The binder in this example, a nanobody, covered a surface of large ribosomal subunit protein uL16 built mostly from loops and the edges of neighboring helices. A small nonpolar patch lay there among charged side chains, close to the end of the target chain. Nothing was tested in the laboratory, so all structures and effects on binding are model predictions.

Target sequence: MLMPKRVKYRKTQRGRMKGNSGRGTDVSFGSFGLKAIEPAWITSRQIEAARVAMTRFMKRDGKIWIRIFPDKPVTKKPAETRMGSGKGSPEFWVAVVKPGRIMFEADGVPKEVATEAFRLAAKKLPIKTRFIVRPDYED

Starting nanobody: QVQLVESGGGLVQAGGSLRLSCAASGSLSGVIYMGWYRQAPGKQRELVAAISSSGGTYYADSVKGRFTLSRDNAKNTVYLQMNSLKPEDTAVYYCNVGMGRQYWGQGTQVTVSS

Co-folded model of the target and the binder:
């Protein structure tokens, strides 16, 4: 068995992102949604890349909602190099996402268009995703 | 209520062309998109082409470059020009309008002989 190593401790700390989302698990603004099925930190650049992919494909028709916000700053400076009372400056920002979280929604296009738009968006994201249709959607 | 009437289907040889028309009438304020689906025997209905209220178009990969969707707003009519037809294009073609929910025509048969 692997003895306690820093890697195992880091894996255990990462387990804090395990568990299902308690909020934002249902499509509520549009007819279609893109749901996370893995935990991750999703950077603001990844969110923007996904948004652009959807917008380009949908040709600015329809409507897109972003249901996650990159509100967590990430710094990489070691603690021993920080002076004074503060952290180092953020290098980038992330949204903390748990499985079940709806990340994007769409409406105003056929279901098949939304499906393809979300497929393209998912390529920009670091996790597996699932396409979701609002339960009361009328075919 | 929205009424949709398709026309222009028929029998055509492979490589030929057809032009489908769909005239919409009734309460059309709030139309989000209009377009065409098709359904071959034993297969699920699939989107062929759609045009949004702003004029943006979508085409299924199987028809890109061969089919052209256009709209006459004054007549509330969409047209599907189908060129270079293949036997695989044989299906019932349904006009479709999205307005929060979807509305469907009765369908028009397109048959492409080899």
């Amino acid at each position: 068995m692997l003895m306690p190593k820093r890697v195992k401790y880091r894996k255990t700390q990462r387990g804090r992102m395990k568990g299902n989302s308690g909020r934002g698990t249902d499509v509520s603004f549009g007819s279609f949604g893109l749901k996370a099925i893995e935990p991750a930190w999703i950077t603001s650049r990844q969110i923007e890349a996904a948004r652009v992919a959807m917008t380009r494909f949908m040709k600015r028709d329809g409507k897109i909602w972003i249901r996650i916000f990159p509100d967590k700053p990430v710094t990489k400076k070691p603690a021993e190099t920080r002076m004074g009372s503060g952290k180092g400056s953020p290098e980038f920002w992330v949204a903390v996402v748990k499985p079940g979280r709806i990340m994007f929604e769409a409406d105003g296009v056929p279901k098949e268009v939304a499906t393809e738009a979300f497929r393209l968006a998912a390529k920009k994201l670091p996790i597996k995703t699932r396409f979701i249709v609002r339960p009361d959607y009328e075919d | 209520q929205v009424q949709l009437v398709e026309s222009g289907g028929g029998l055509v040889q492979a490589g030929g062309s057809l032009r489908l028309s769909c005239a919409a009438s009734g309460s059309l304020s709030g139309v989000i998109y209009m377009g065409w689906y098709r359904q071959a025997p034993g297969k699920q209905r699939e989107l062929v082409a759609a045009i949004s209220s702003s004029g943006g178009t979508y085409y299924a990969d199987s028809v890109k470059g061969r089919f052209t969707l256009s709209r006459d707003n004054a007549k509330n009519t969409v047209y599907l020009q189908m060129n270079s037809l293949k036997p695989e294009d044989t299906a019932v073609y349904y006009c479709n309008v999205g307005m929060g929910r979807q509305y469907w025509g009765q369908g028009t048969q397109v048959t492409v002989s080899s």

Residues are numbered sequentially along each chain, not by an antibody scheme. At the start, the binder's CDR1 rested on target Gly108, Val109 and Pro110, and framework residues Tyr37 and Leu47 met target Glu112. CDR2 gathered around target Asp61, while CDR3 reached the target's tail, Tyr137 to Asp139. Each variant was compared with the template, meaning the best design up to that point.

The first variant, S54Y in CDR2, was predicted to weaken binding sharply. Binder Ser54 had made a hydrogen bond to target Asp61, and with tyrosine there the model could not place the nanobody reliably. A large, rigid ring may be hard to accommodate in this turn, though no dependable structure was available to show it.

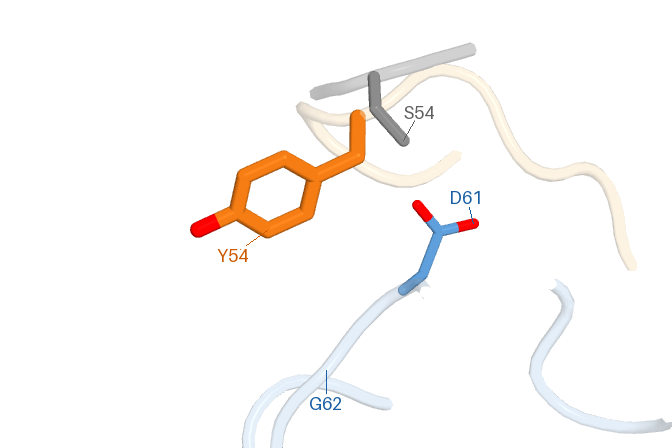
S54Y overlaid on the template's pose near target Asp61 and Gly62, with the old side chain in gray, the new one in orange and target residues in blue. Here and below, any dashes link polar atoms that lie close in one sampled model; the text counts only contacts that most of the models share.

With Y33Q/G56Y/Y58Q, spanning CDR1 and CDR2, predicted affinity decreased steeply. In the template, binder Tyr33 lay against target Val109 and Pro110, Tyr58 lay against Phe57 and Val113, and Gly56 only grazed Asp61. The variant had no trustworthy pose. Trading aromatic rings for polar glutamines plausibly removed nonpolar packing, but the added bulk at position 56 could also have contributed.

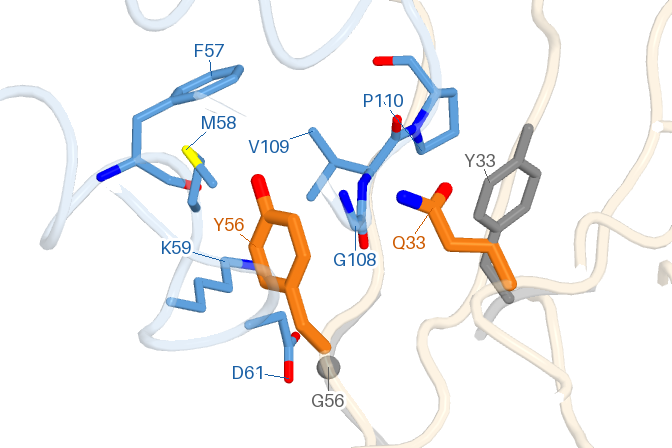
Y33Q and G56Y overlaid on the template's pose, with target residues including Phe57, Asp61, Val109 and Pro110.

I32K, in CDR1, was predicted to strengthen binding greatly. Binder Ile32 had touched only target Gly108. Lysine kept that contact, extended along Asp107 and formed a salt bridge with it, so a long, positively charged side chain seemed to suit this acidic edge. Elsewhere, binder Ala50 settled against target Pro110, and the backbone of Gly56 gained a hydrogen bond to Asp61. This variant became the template.

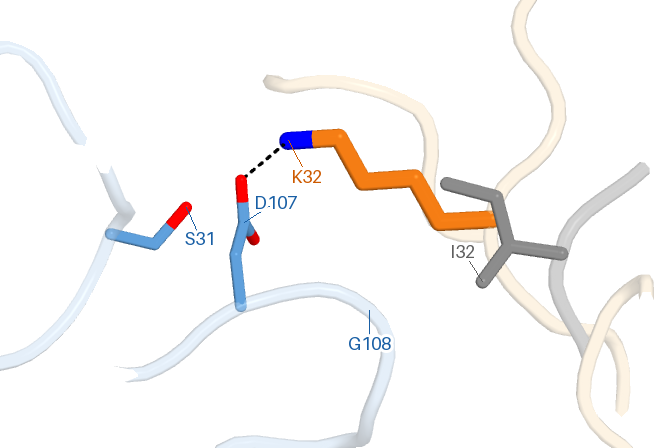
I32K beside target Ser31, Asp107 and Gly108.

A50I, in CDR2, was disfavored by the calculation. Isoleucine touched target Pro110 just as alanine had, but binder Leu47 lost its contact with that proline, and Lys32 lost its salt bridge to Asp107. New packing between binder Tyr33 and target Gly108 did not compensate. The branched side chain probably took up too much room and shifted its neighbors, and Ala50 was kept.

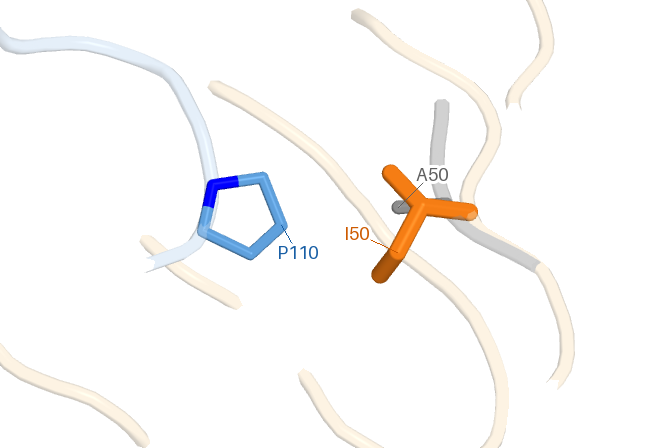
A50I next to target Pro110.

G55H, also in CDR2, left predicted affinity essentially unchanged. Binder Gly55 had only brushed target Asp61, and histidine found no lasting partner, although binder Tyr58 picked up a hydrogen bond to Asp61. The new side chain apparently lay outside the interface, and the template stayed as it was.

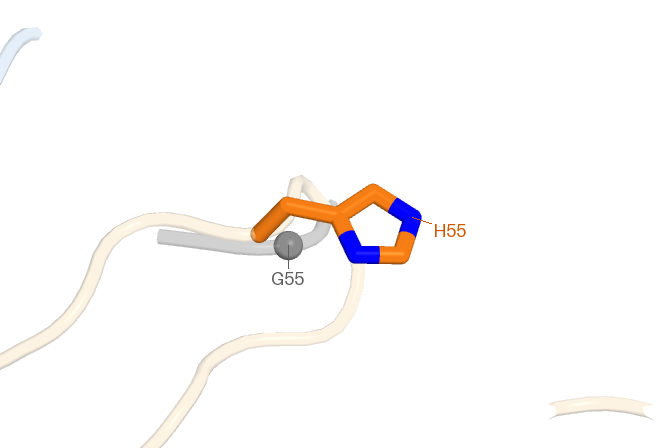
G55H, with no target residue near enough to be drawn.

The calculation strongly disfavored G55S/Y58E/Q102E, which altered CDR2 and CDR3. Binder Gly55 had been peripheral, but Tyr58 had covered target Phe57 and Val113, and Gln102 had run along the tail, hydrogen bonding to Tyr137 and the Glu138 backbone. No reliable pose emerged. One glutamate replaced a ring on a nonpolar patch and the other brought negative charge toward target Glu138 and Asp139. Either could have been costly, and their effects could not be separated.

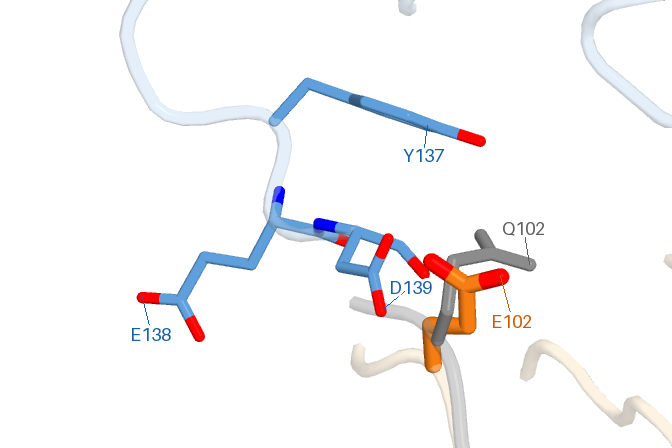
Q102E overlaid on the template's pose beside target Tyr137, Glu138 and Asp139.

For G56N in CDR2, predicted binding stayed about level. Glycine had offered target Asp61 a backbone hydrogen bond, whereas asparagine bonded to both Asp61 and the Lys59 backbone. Binder Thr57 and Tyr58 also gained contacts, while Lys32 lost its packing against target Asp107. Exposed hydrogen bonds often do little more than replace bonds to water, which may explain why a busier interface brought no gain. The edit was not kept.

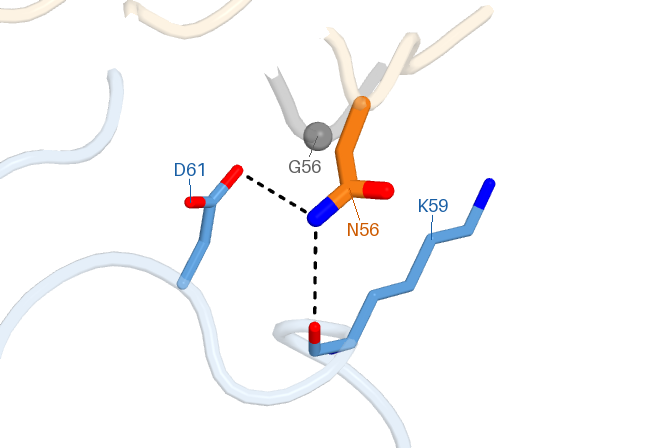
G56N with target Lys59 and Asp61.

K32I/Y33F/G100T, in CDR1 and CDR3, produced a large decrease in predicted affinity. Returning binder position 32 to isoleucine removed the salt bridge to target Asp107. Phe33 covered Val109 and Pro110 as tyrosine had, and Thr100 made no stable contact where glycine had skimmed Tyr137 and Glu138. Given the earlier effect of I32K alone, the missing lysine was the likeliest cause.

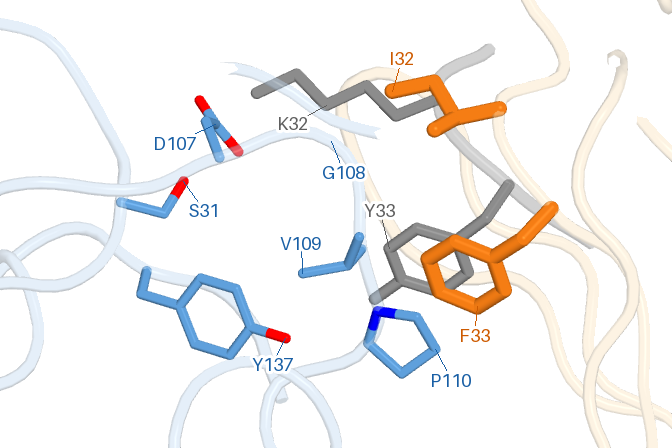
Y33F and K32I among target residues including Asp107, Gly108, Val109 and Pro110.

S54R, in CDR2, was neither favored nor disfavored by the calculation, and was set aside. Arginine gave up the serine's hydrogen bond to target Asp61 and made only glancing contact with Arg60 and Asp61. That bond therefore looked dispensable. The earlier result with tyrosine more likely reflected its rigid shape, since a long, flexible arginine can bend away.

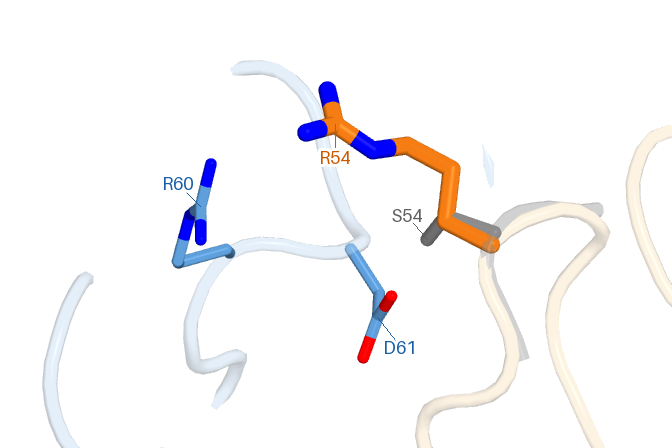
S54R near target Arg60 and Asp61.

Y58F, in CDR2, made no appreciable difference to predicted affinity. Binder Tyr58 had leaned on target Phe57 and Val113, while phenylalanine leaned on Met58, Val109 and Val113. Either ring found nonpolar partners, suggesting that the hydroxyl mattered little. The template retained tyrosine.

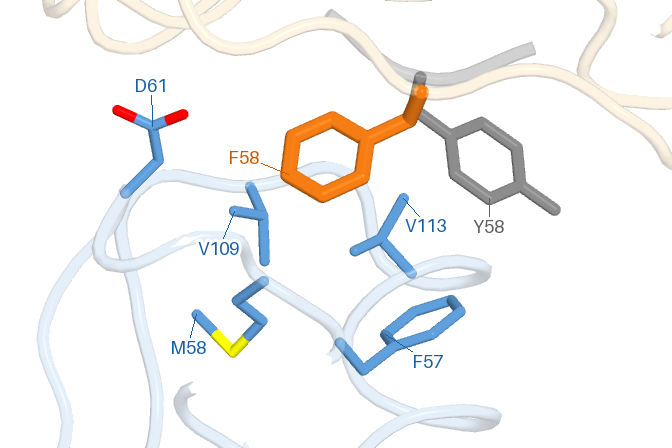
Y58F with target Phe57, Met58, Asp61, Val109 and Val113.

Y33F on its own, in CDR1, was neutral in the calculation. The ring still sat on target Val109 and Pro110, and binder Trp104 gained a contact with Asp139. The edit was not adopted here, but it suggested that Phe33 was not behind the decline seen with K32I/Y33F/G100T.

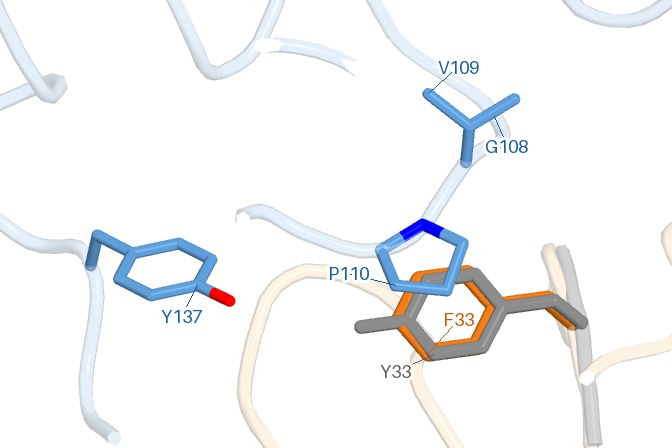
Y33F with target Gly108, Val109, Pro110 and Tyr137.

With G100R in CDR3, predicted affinity increased. Binder Gly100 had hardly reached the target. Arginine formed a salt bridge with Asp136 and a backbone hydrogen bond with Arg134, which apparently outweighed sitting close to the positive charge of Arg134. Threonine had found no partner from this position, so both length and charge probably mattered. This variant became the template.

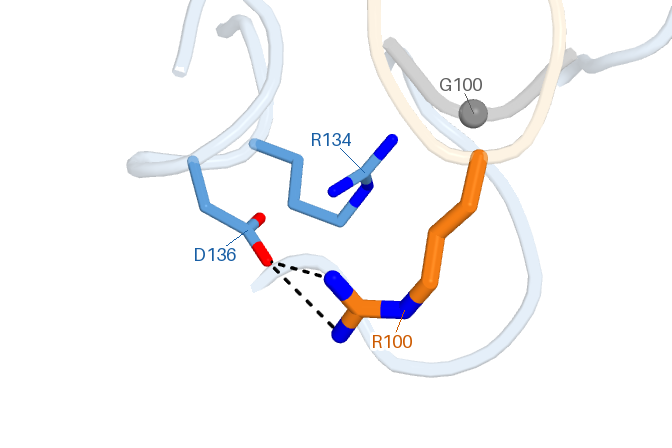
G100R beside target Arg134 and Asp136.

K32I/S54E/Q102N, with an edit in each CDR, was predicted to weaken binding considerably. The salt bridge from binder position 32 to target Asp107 vanished again. Glu54 lost the serine's hydrogen bond and barely reached the like-charged Asp61. Asn102 kept a hydrogen bond to Tyr137 but lost the backbone pairing that glutamine had with it, and its packing moved to Asp139. Binder Ala50 also left target Pro110, and Tyr33 lost a hydrogen bond it had acquired to Tyr137. Removing the lysine fit the earlier pattern, although all three edits may have contributed.

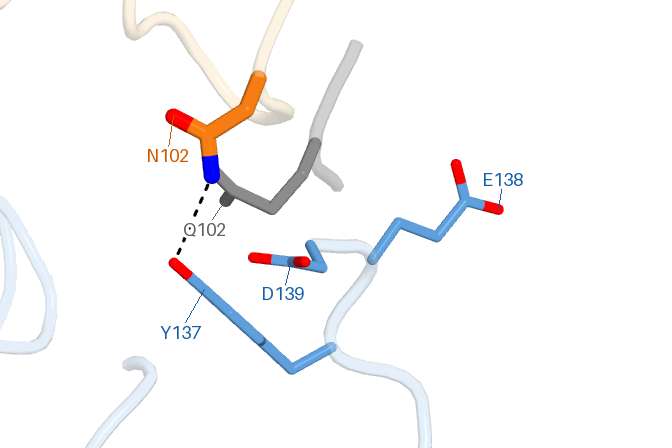
Q102N with target Tyr137, Glu138 and Asp139.

Y33F/S52T/Q102L, also spread over the three CDRs, was favored by the calculation. Binder Phe33 stayed on target Val109 and Pro110 but could not hydrogen bond to Tyr137. Thr52 preserved the serine's hydrogen bond to Asp61 and added packing against it. Leu102 gave up the glutamine's hydrogen bonds while still lying against Tyr137 and Glu138. Better nonpolar contact may have repaid the lost polar bonds, but no single edit could be credited. All three passed into the template.

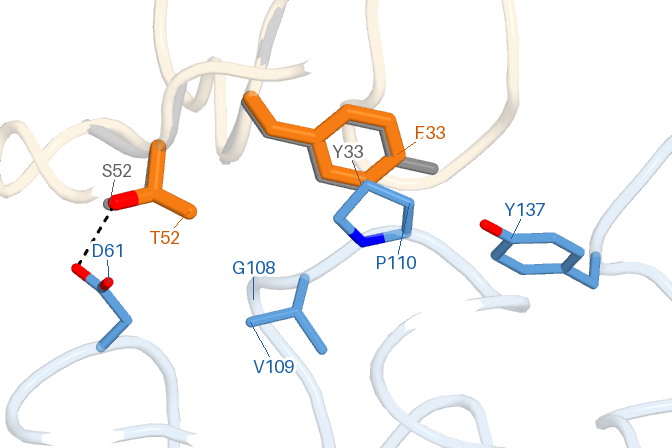
Y33F and S52T with target Asp61, Gly108, Val109, Pro110 and Tyr137.

After F33N in CDR1, predicted affinity decreased markedly. The small, polar asparagine touched target Val109 but no longer Pro110, and neighboring binder Lys32 lost its hold on Asp107 and Gly108, including the salt bridge. Binder Met99 came into contact with those residues and Tyr58 bonded to the Met58 backbone, without making up the loss. The ring seemed both to cover the nonpolar patch and to help position the lysine, and Phe33 was retained.

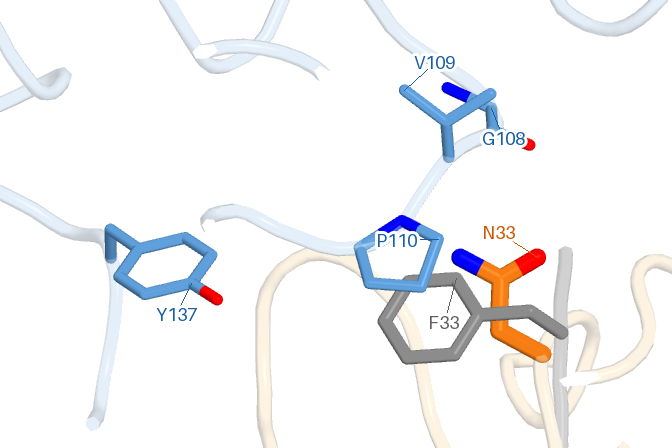
F33N with target Gly108, Val109, Pro110 and Tyr137.

The best design overall carried I32K/Y33F/S52T/G100R/Q102L. It had a confidently modelled interface and was predicted to bind much more strongly than the starting nanobody.

Final nanobody: QVQLVESGGGLVQAGGSLRLSCAASGSLSGVKFMGWYRQAPGKQRELVAAITSSGGTYYADSVKGRFTLSRDNAKNTVYLQMNSLKPEDTAVYYCNVGMRRLYWGQGTQVTVSS

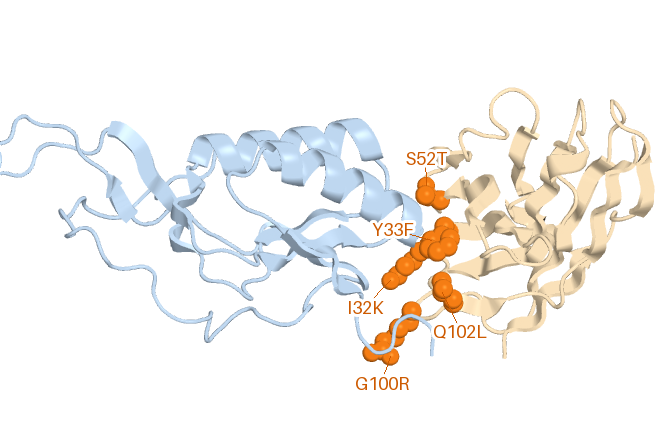
The whole final complex, with the target in pale blue, the binder in pale orange and the side chains that differ from the start as orange spheres.

Against this target, the predictions favored long, positively charged side chains that reached specific carboxylates: above all binder Lys32 for target Asp107, then Arg100 for Asp136. They also favored an aromatic ring at binder position 33 over Val109 and Pro110, with a small alanine nearby at position 50. Tyrosine and phenylalanine served equally at position 58, near target Val113. Thr52 at Asp61 and Leu102 along the tail were favored as part of a combined change, while framework Tyr37 and Leu47 met Glu112 in both the starting and final designs but were never varied.

The predictions argued against removing Lys32, putting a small polar residue at position 33, crowding position 50 or placing tyrosine at position 54. Variants that lost the ring at 58 or added glutamate near the target's acidic residues also fared poorly, though only in combination with other edits. Extra polar contacts or positive charge at the rim of CDR2 brought no predicted benefit.